# Designing a minibinder for CheW, swap by swap

The target is the chemotaxis protein CheW from Gammaproteobacteria: MNAQVQTSMCPDFPPGPWLLTLLAGERYALPVPWLREVLRGHPADPIPGGPPALLGVMHVRGEVLPVLDLRLPLALAPHDPGEAGTLVIVDVLHESFALRVDAVADVIKIAPDAIEPHHIGVHPAALCGFARTPQGLVQMIDPRALLPVAAGVAE

The starting design is an 89-residue minibinder: MKEEDKAKYMAFMLLRFLQRKKKEGGGSMSVEEKLEVLEEELKKIAKSGIKKVNFKPVGFALKYFLRKFPIIEEEEDIKKLDKIFEKFI

The site on CheW has a hydrophobic middle, formed by Val57, Val64 and Pro66. It is bordered by a loop running from Asp45 to Leu54, a polar edge that includes Glu63, His94 and Glu95, and a short helix carrying Leu147, Ala150 and Ala151. The binder lays its first helix across this surface, while its Phe65, Lys68 and Phe69 reach in from around the end of the third helix.

All structures and binding effects described here are predicted by computation, and none is measured. Every swap is in the binder, and each variant is built on and compared with the baseline, the best design up to that point.

## The start of helix 1 and the target's Pro48 loop

Met1→Ser leaves predicted affinity essentially unchanged. The methionine rests against the target's Gly49, whereas serine makes no lasting contact. Chain ends are often mobile, which may be why this contact is worth so little. The baseline keeps Met1.

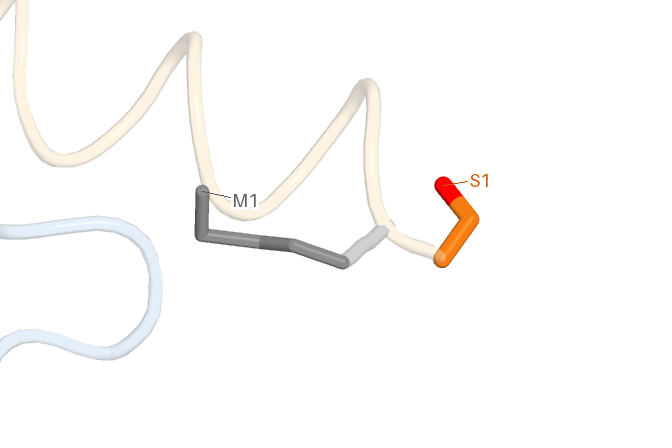
Met1→Ser, with the old binder laid onto the new pose and no target residue near enough to draw; in the close-ups, old side chains are gray, new ones orange and target residues blue. Throughout, dashed lines are the polar contacts of just the one model drawn; the text follows the consensus of the predictions, so the two can differ.

Lys8→Met is predicted to be advantageous. Lysine only grazes the target's Pro46 and Pro48, but methionine settles against Pro48, and the binder's Phe12 picks up a contact with CheW's Ile47. A flexible, uncharged side chain is plausibly a better neighbor for a proline ring than one ending in a charge. Met8 joins the baseline.

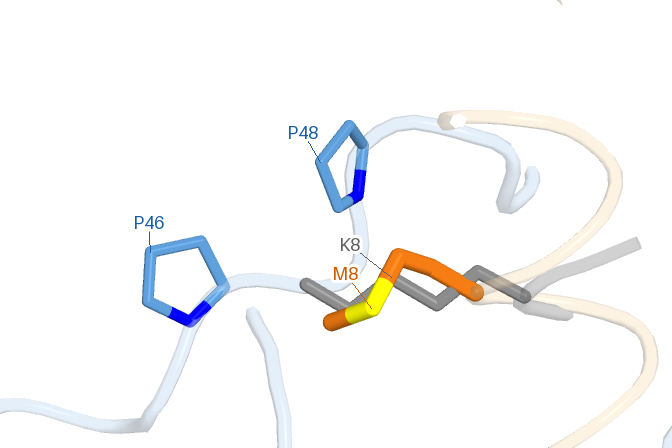
Lys8→Met beside the target's Pro46 and Pro48.

With Tyr9→Ile/Phe12→Leu, predicted affinity is far lower. In the baseline, Tyr9 lies along the target's Ile47, Gly49, Gly50, Pro51 and Leu54, and Phe12 covers Ile47, Val57 and Pro66. The variant cannot be placed reliably, so its contacts are unknown. Smaller aliphatic side chains may fail to cover what the rings do, though the loss cannot be assigned to either swap. Both rings stay.

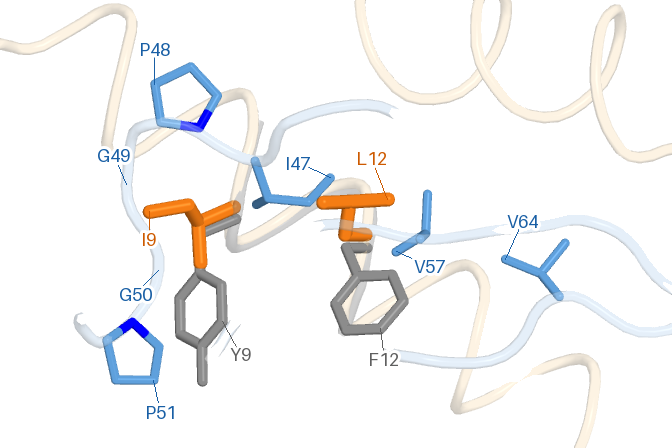
Tyr9→Ile/Phe12→Leu laid onto the earlier pose, with the target's Ile47 to Pro51, Val57 and Val64.

Asp5→Trp is predicted to be severely damaging. Aspartate sits against the target's Pro48, and with tryptophan the binder's position on CheW becomes uncertain. There may be too little room for an indole beside the loop, or the aspartate's charge may help steady the start of the helix. Asp5 is retained.

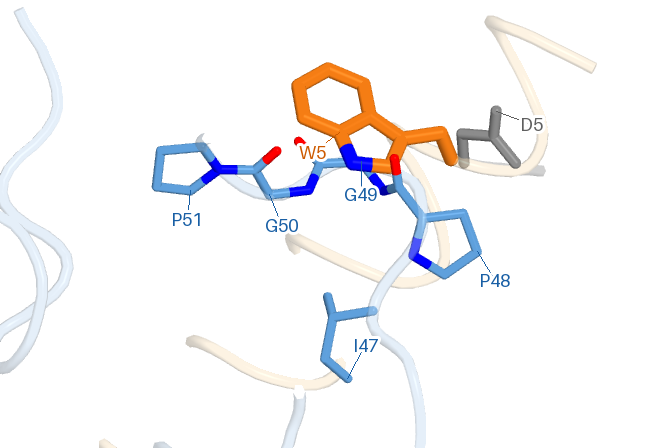
Asp5→Trp laid onto the earlier pose, next to the target's loop from Ile47 to Pro51.

## Along helix 1, around the target's Val64

Gln19→Met/Lys23→Arg is inferior by the score. Gln19 lies against the target's Glu63 and Val64 and hydrogen-bonds to the Val64 backbone. Lys23 forms a salt bridge with CheW's Glu63 and a hydrogen bond with Ser96, despite the like charge of Arg36 nearby. Methionine cannot reproduce the amide's hydrogen bond, and arginine may fit less comfortably near Arg36. These remain guesses, since the variant has no dependable pose, and neither swap is kept.

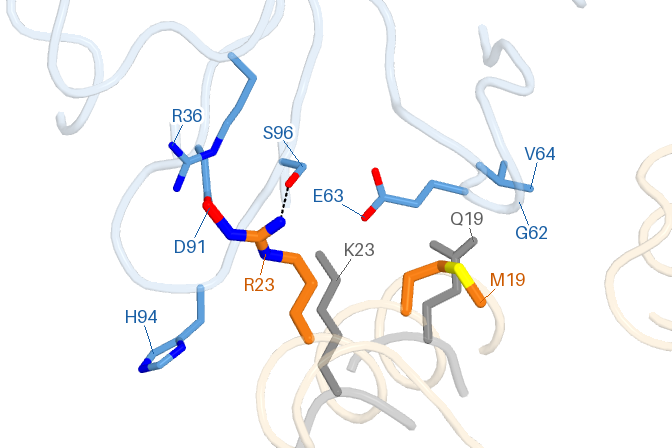
Gln19→Met/Lys23→Arg among the target's Arg36, Glu63, Val64, Asp91, His94 and Ser96.

Met13→Leu/Lys22→Glu is predicted to stabilize the complex. Leucine touches the target's Gly152 just as methionine does, and position 22 has no persistent partner on CheW with either side chain. The contacts therefore do not explain the gain. Leucine's lower flexibility or the altered charge along the helix could contribute. Both swaps enter the baseline.

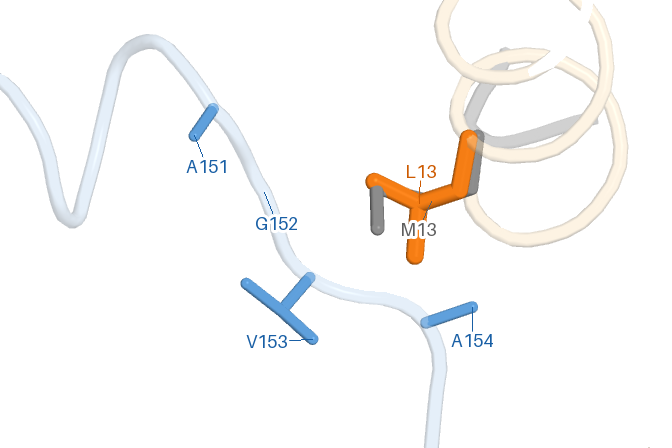
Met13→Leu near the target's Ala151, Gly152, Val153 and Ala154.

Predicted affinity is much lower for Leu15→Phe/Gln19→Phe/Lys68→Arg. In the baseline, Leu15 and Gln19 both meet the target's Val64, and Lys68 forms a salt bridge with its Asp45. No trustworthy placement emerges for the variant. Two rings a helical turn apart could crowd Val64, and phenylalanine cannot supply Gln19's hydrogen bond, but the three swaps are not tested separately. All are dropped.

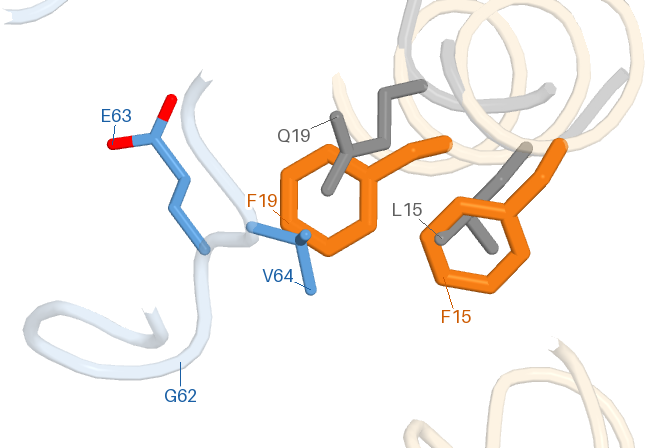
Leu15→Phe and Gln19→Phe facing the target's Gly62, Glu63 and Val64.

## The Pro48 loop and the binder's flank

Asp5→Asn/Tyr9→Phe is predicted to destabilize the complex. Asparagine still touches the target's Pro48, and phenylalanine still lies along Ile47, Gly49, Gly50 and Pro51, but the contact with Leu54 disappears. Although both swaps are conservative in shape, they remove a charge and a hydroxyl, and either could matter. The baseline is unchanged.

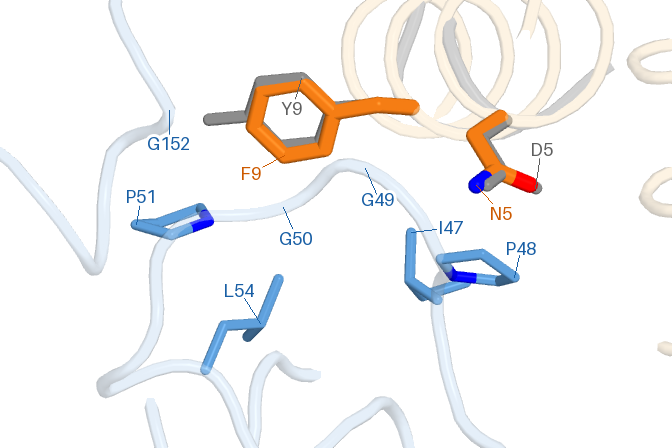
Asp5→Asn/Tyr9→Phe with the target's Ile47 to Pro51, Leu54 and Gly152.

Glu74→Lys is predicted to be tolerated, with no real gain or loss. Neither side chain holds a contact with CheW, which likely explains why a full charge reversal goes unnoticed. Glu74 stays.

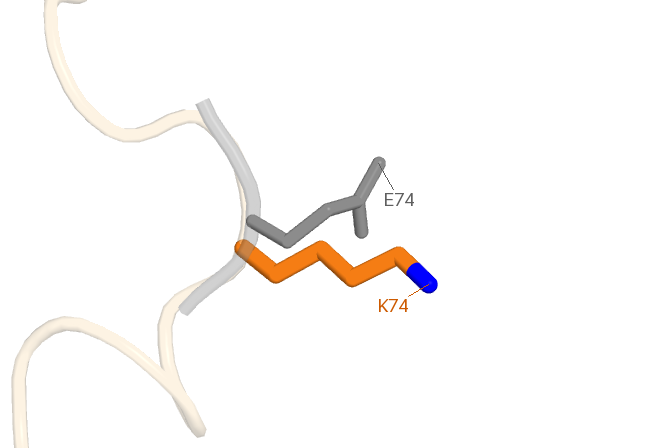
Glu74→Lys, with no target residue close enough to be drawn.

Leu15→Ile/Phe69→Tyr is superior by the score. Isoleucine preserves the contact with the target's Val64. Tyrosine keeps the ring against Val57, His59 and Val64 and adds a hydrogen bond to CheW's Asp45. Elsewhere, the binder's Phe12 gains a contact with Val64, while its Met8 loses the one with Pro48.

The hydroxyl is an appealing explanation, because it reaches a polar partner without giving up the ring's packing. Still, the isoleucine may share the credit, and the two are carried forward together.

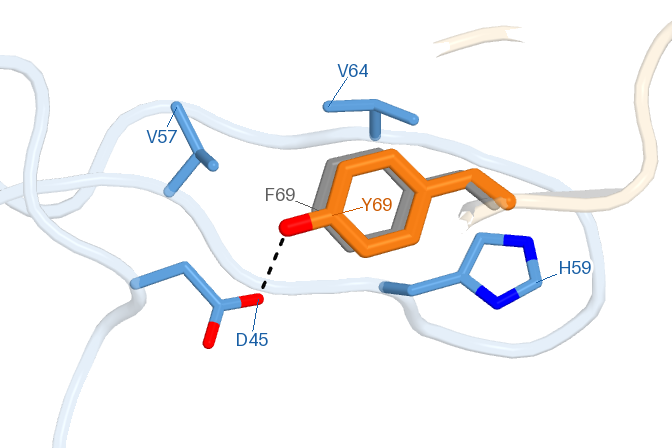
Phe69→Tyr with the target's Asp45, Val57, His59 and Val64.

## Around the target's Pro66 and Glu95

Predicted affinity is higher with Arg16→Trp/Met29→Phe/Lys51→Glu. Arginine touches the target's Pro66, forms a salt bridge with Glu95 and hydrogen-bonds to the backbones of Val64 and Ser96. Tryptophan gives up the salt bridge and the Val64 bond, but it hydrogen-bonds to Glu95 and the Ser96 backbone while lying against Pro66, Glu95, Leu147 and Ala150. The binder's Arg20 also comes to rest on CheW's His94 and Glu95, and its Lys23 on His94, although its Lys68 no longer packs against Asp45.

An indole offers a broad nonpolar face along with a hydrogen-bond donor, which seems to suit this border between hydrophobic and polar surface. Positions 29 and 51 make no sustained contact with the target, so Trp16 is the likeliest contributor, though no variant isolates it. All three swaps pass into the baseline.

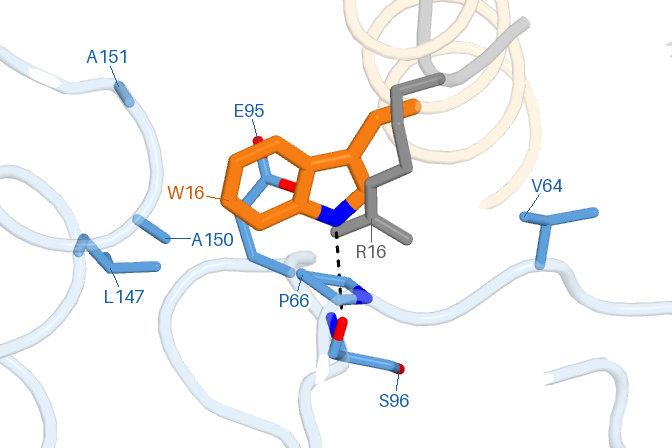
Arg16→Trp among the target's Val64, Pro66, Glu95, Ser96, Leu147, Ala150 and Ala151.

Gly25→Glu/Ile78→Leu is predicted to be about neutral. Neither position engages CheW before or after the swaps. A backbone hydrogen bond appears between the binder's Tyr69 and the target's His59, but brings no evident benefit, and the baseline stands.

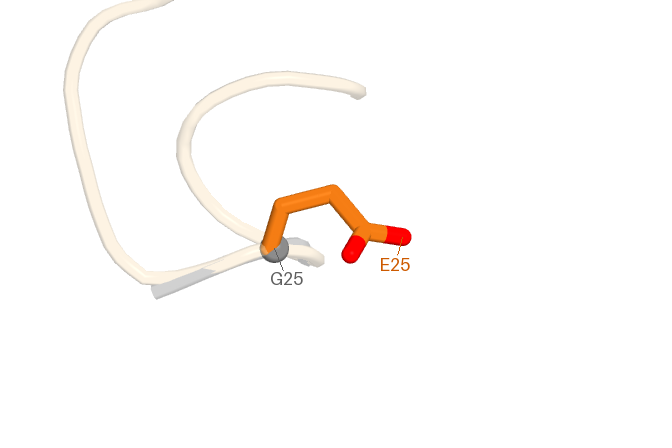
Gly25→Glu, with no target residue within drawing range.

## The Val64 strand and the end of helix 1

Phe12→Tyr/Glu24→Gln is predicted to be damaging. Phenylalanine spans the target's Val57, Val64 and Pro66, whereas tyrosine holds only Val57. Glutamine loses the contact that Glu24 makes with CheW's His94. The disturbance spreads: the binder's Trp16 loses Pro66 and its bond to the Ser96 backbone, and its Arg20 loses His94.

A hydroxyl pushed into a nonpolar patch could shift the helix, in contrast to position 69, where an aspartate is available to accept it. The swap at position 24 may also play a part. Neither is adopted.

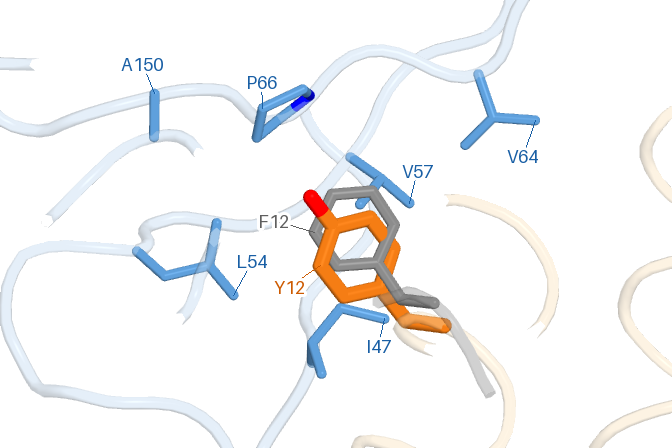
Phe12→Tyr with the target's Ile47, Leu54, Val57, Val64, Pro66 and Ala150.

Gln19→Lys is far inferior by the score. Lysine only brushes the target's Gly62, giving up both the packing on Glu63 and Val64 and the hydrogen bond to the Val64 backbone. The binder's Phe12 trades Val64 for Leu54, and a new salt bridge between its Lys23 and CheW's Asp91 does not compensate.

This single swap shows that position 19 matters in its own right. The amide probably pins the helix to the target's strand, an inference that also fits the poor results of the variants carrying methionine or phenylalanine here. Gln19 remains.

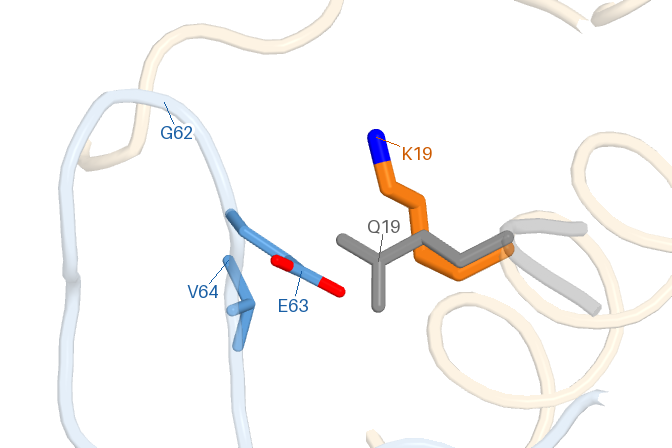
Gln19→Lys opposite the target's Gly62, Glu63 and Val64.

Gly25→Glu on its own makes no appreciable difference to predicted affinity. Glutamate generally favors a helix more than glycine does, but neither residue keeps in touch with CheW here. The baseline retains Gly25.

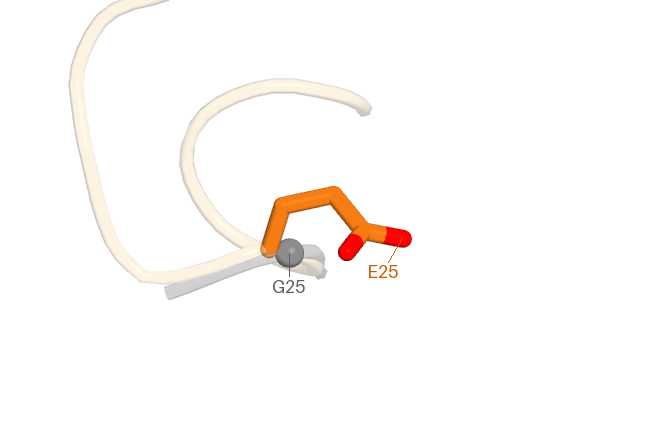
Gly25→Glu as a single swap, with no target residue near enough to show.

## What CheW wants from a binder

The best design overall carries Lys8→Met/Met13→Leu/Leu15→Ile/Arg16→Trp/Lys22→Glu/Met29→Phe/Lys51→Glu/Phe69→Tyr. It is far superior to the starting design by the score, and its interface is predicted with confidence.

Its sequence is: MKEEDKAMYMAFLLIWFLQRKEKEGGGSFSVEEKLEVLEEELKKIAKSGIEKVNFKPVGFALKYFLRKYPIIEEEEDIKKLDKIFEKFI

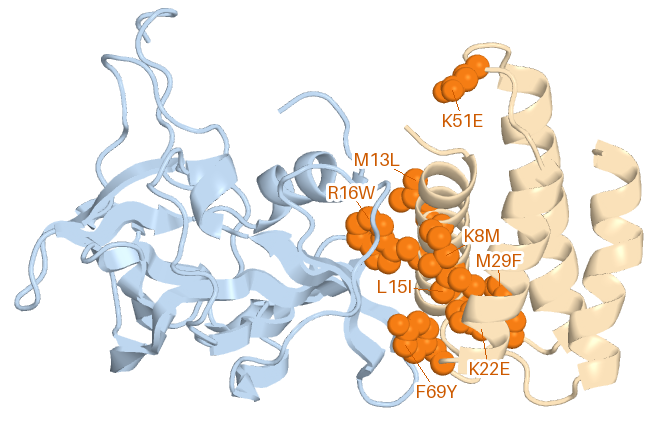
The final complex, with the target pale blue, the binder pale orange and the side chains that differ from the start as orange spheres.

The predictions favor a row of aromatic side chains on the binder's first helix. Tyr9 lies along the target's Ile47 to Leu54 loop and, in the final model, hydrogen-bonds to the backbones of Ala150 and Ala151. Phe12 covers CheW's Val57, Val64 and Pro66, and Trp16 reaches from Pro66 to Leu147 while bonding to Glu95 and Ser96. Beside these, the predictions favor an aliphatic residue at binder position 15 and an uncharged methionine over lysine at position 8.

Among polar residues, the clearest predicted preference is for Gln19, bonded to the target's Val64 backbone. The binder's Tyr69 pairs with Asp45, and its Arg20 and Lys23 offer positive charges to Glu95 and Glu63, respectively.

The predictions argue against tryptophan at binder position 5 and against replacing Gln19. Less firmly, since those swaps come in combinations, they discourage shrinking the rings at 9 and 12, removing the hydroxyl at 9 or adding one at 12. Binder positions 1, 25, 74 and 78 appear indifferent to the swaps tried.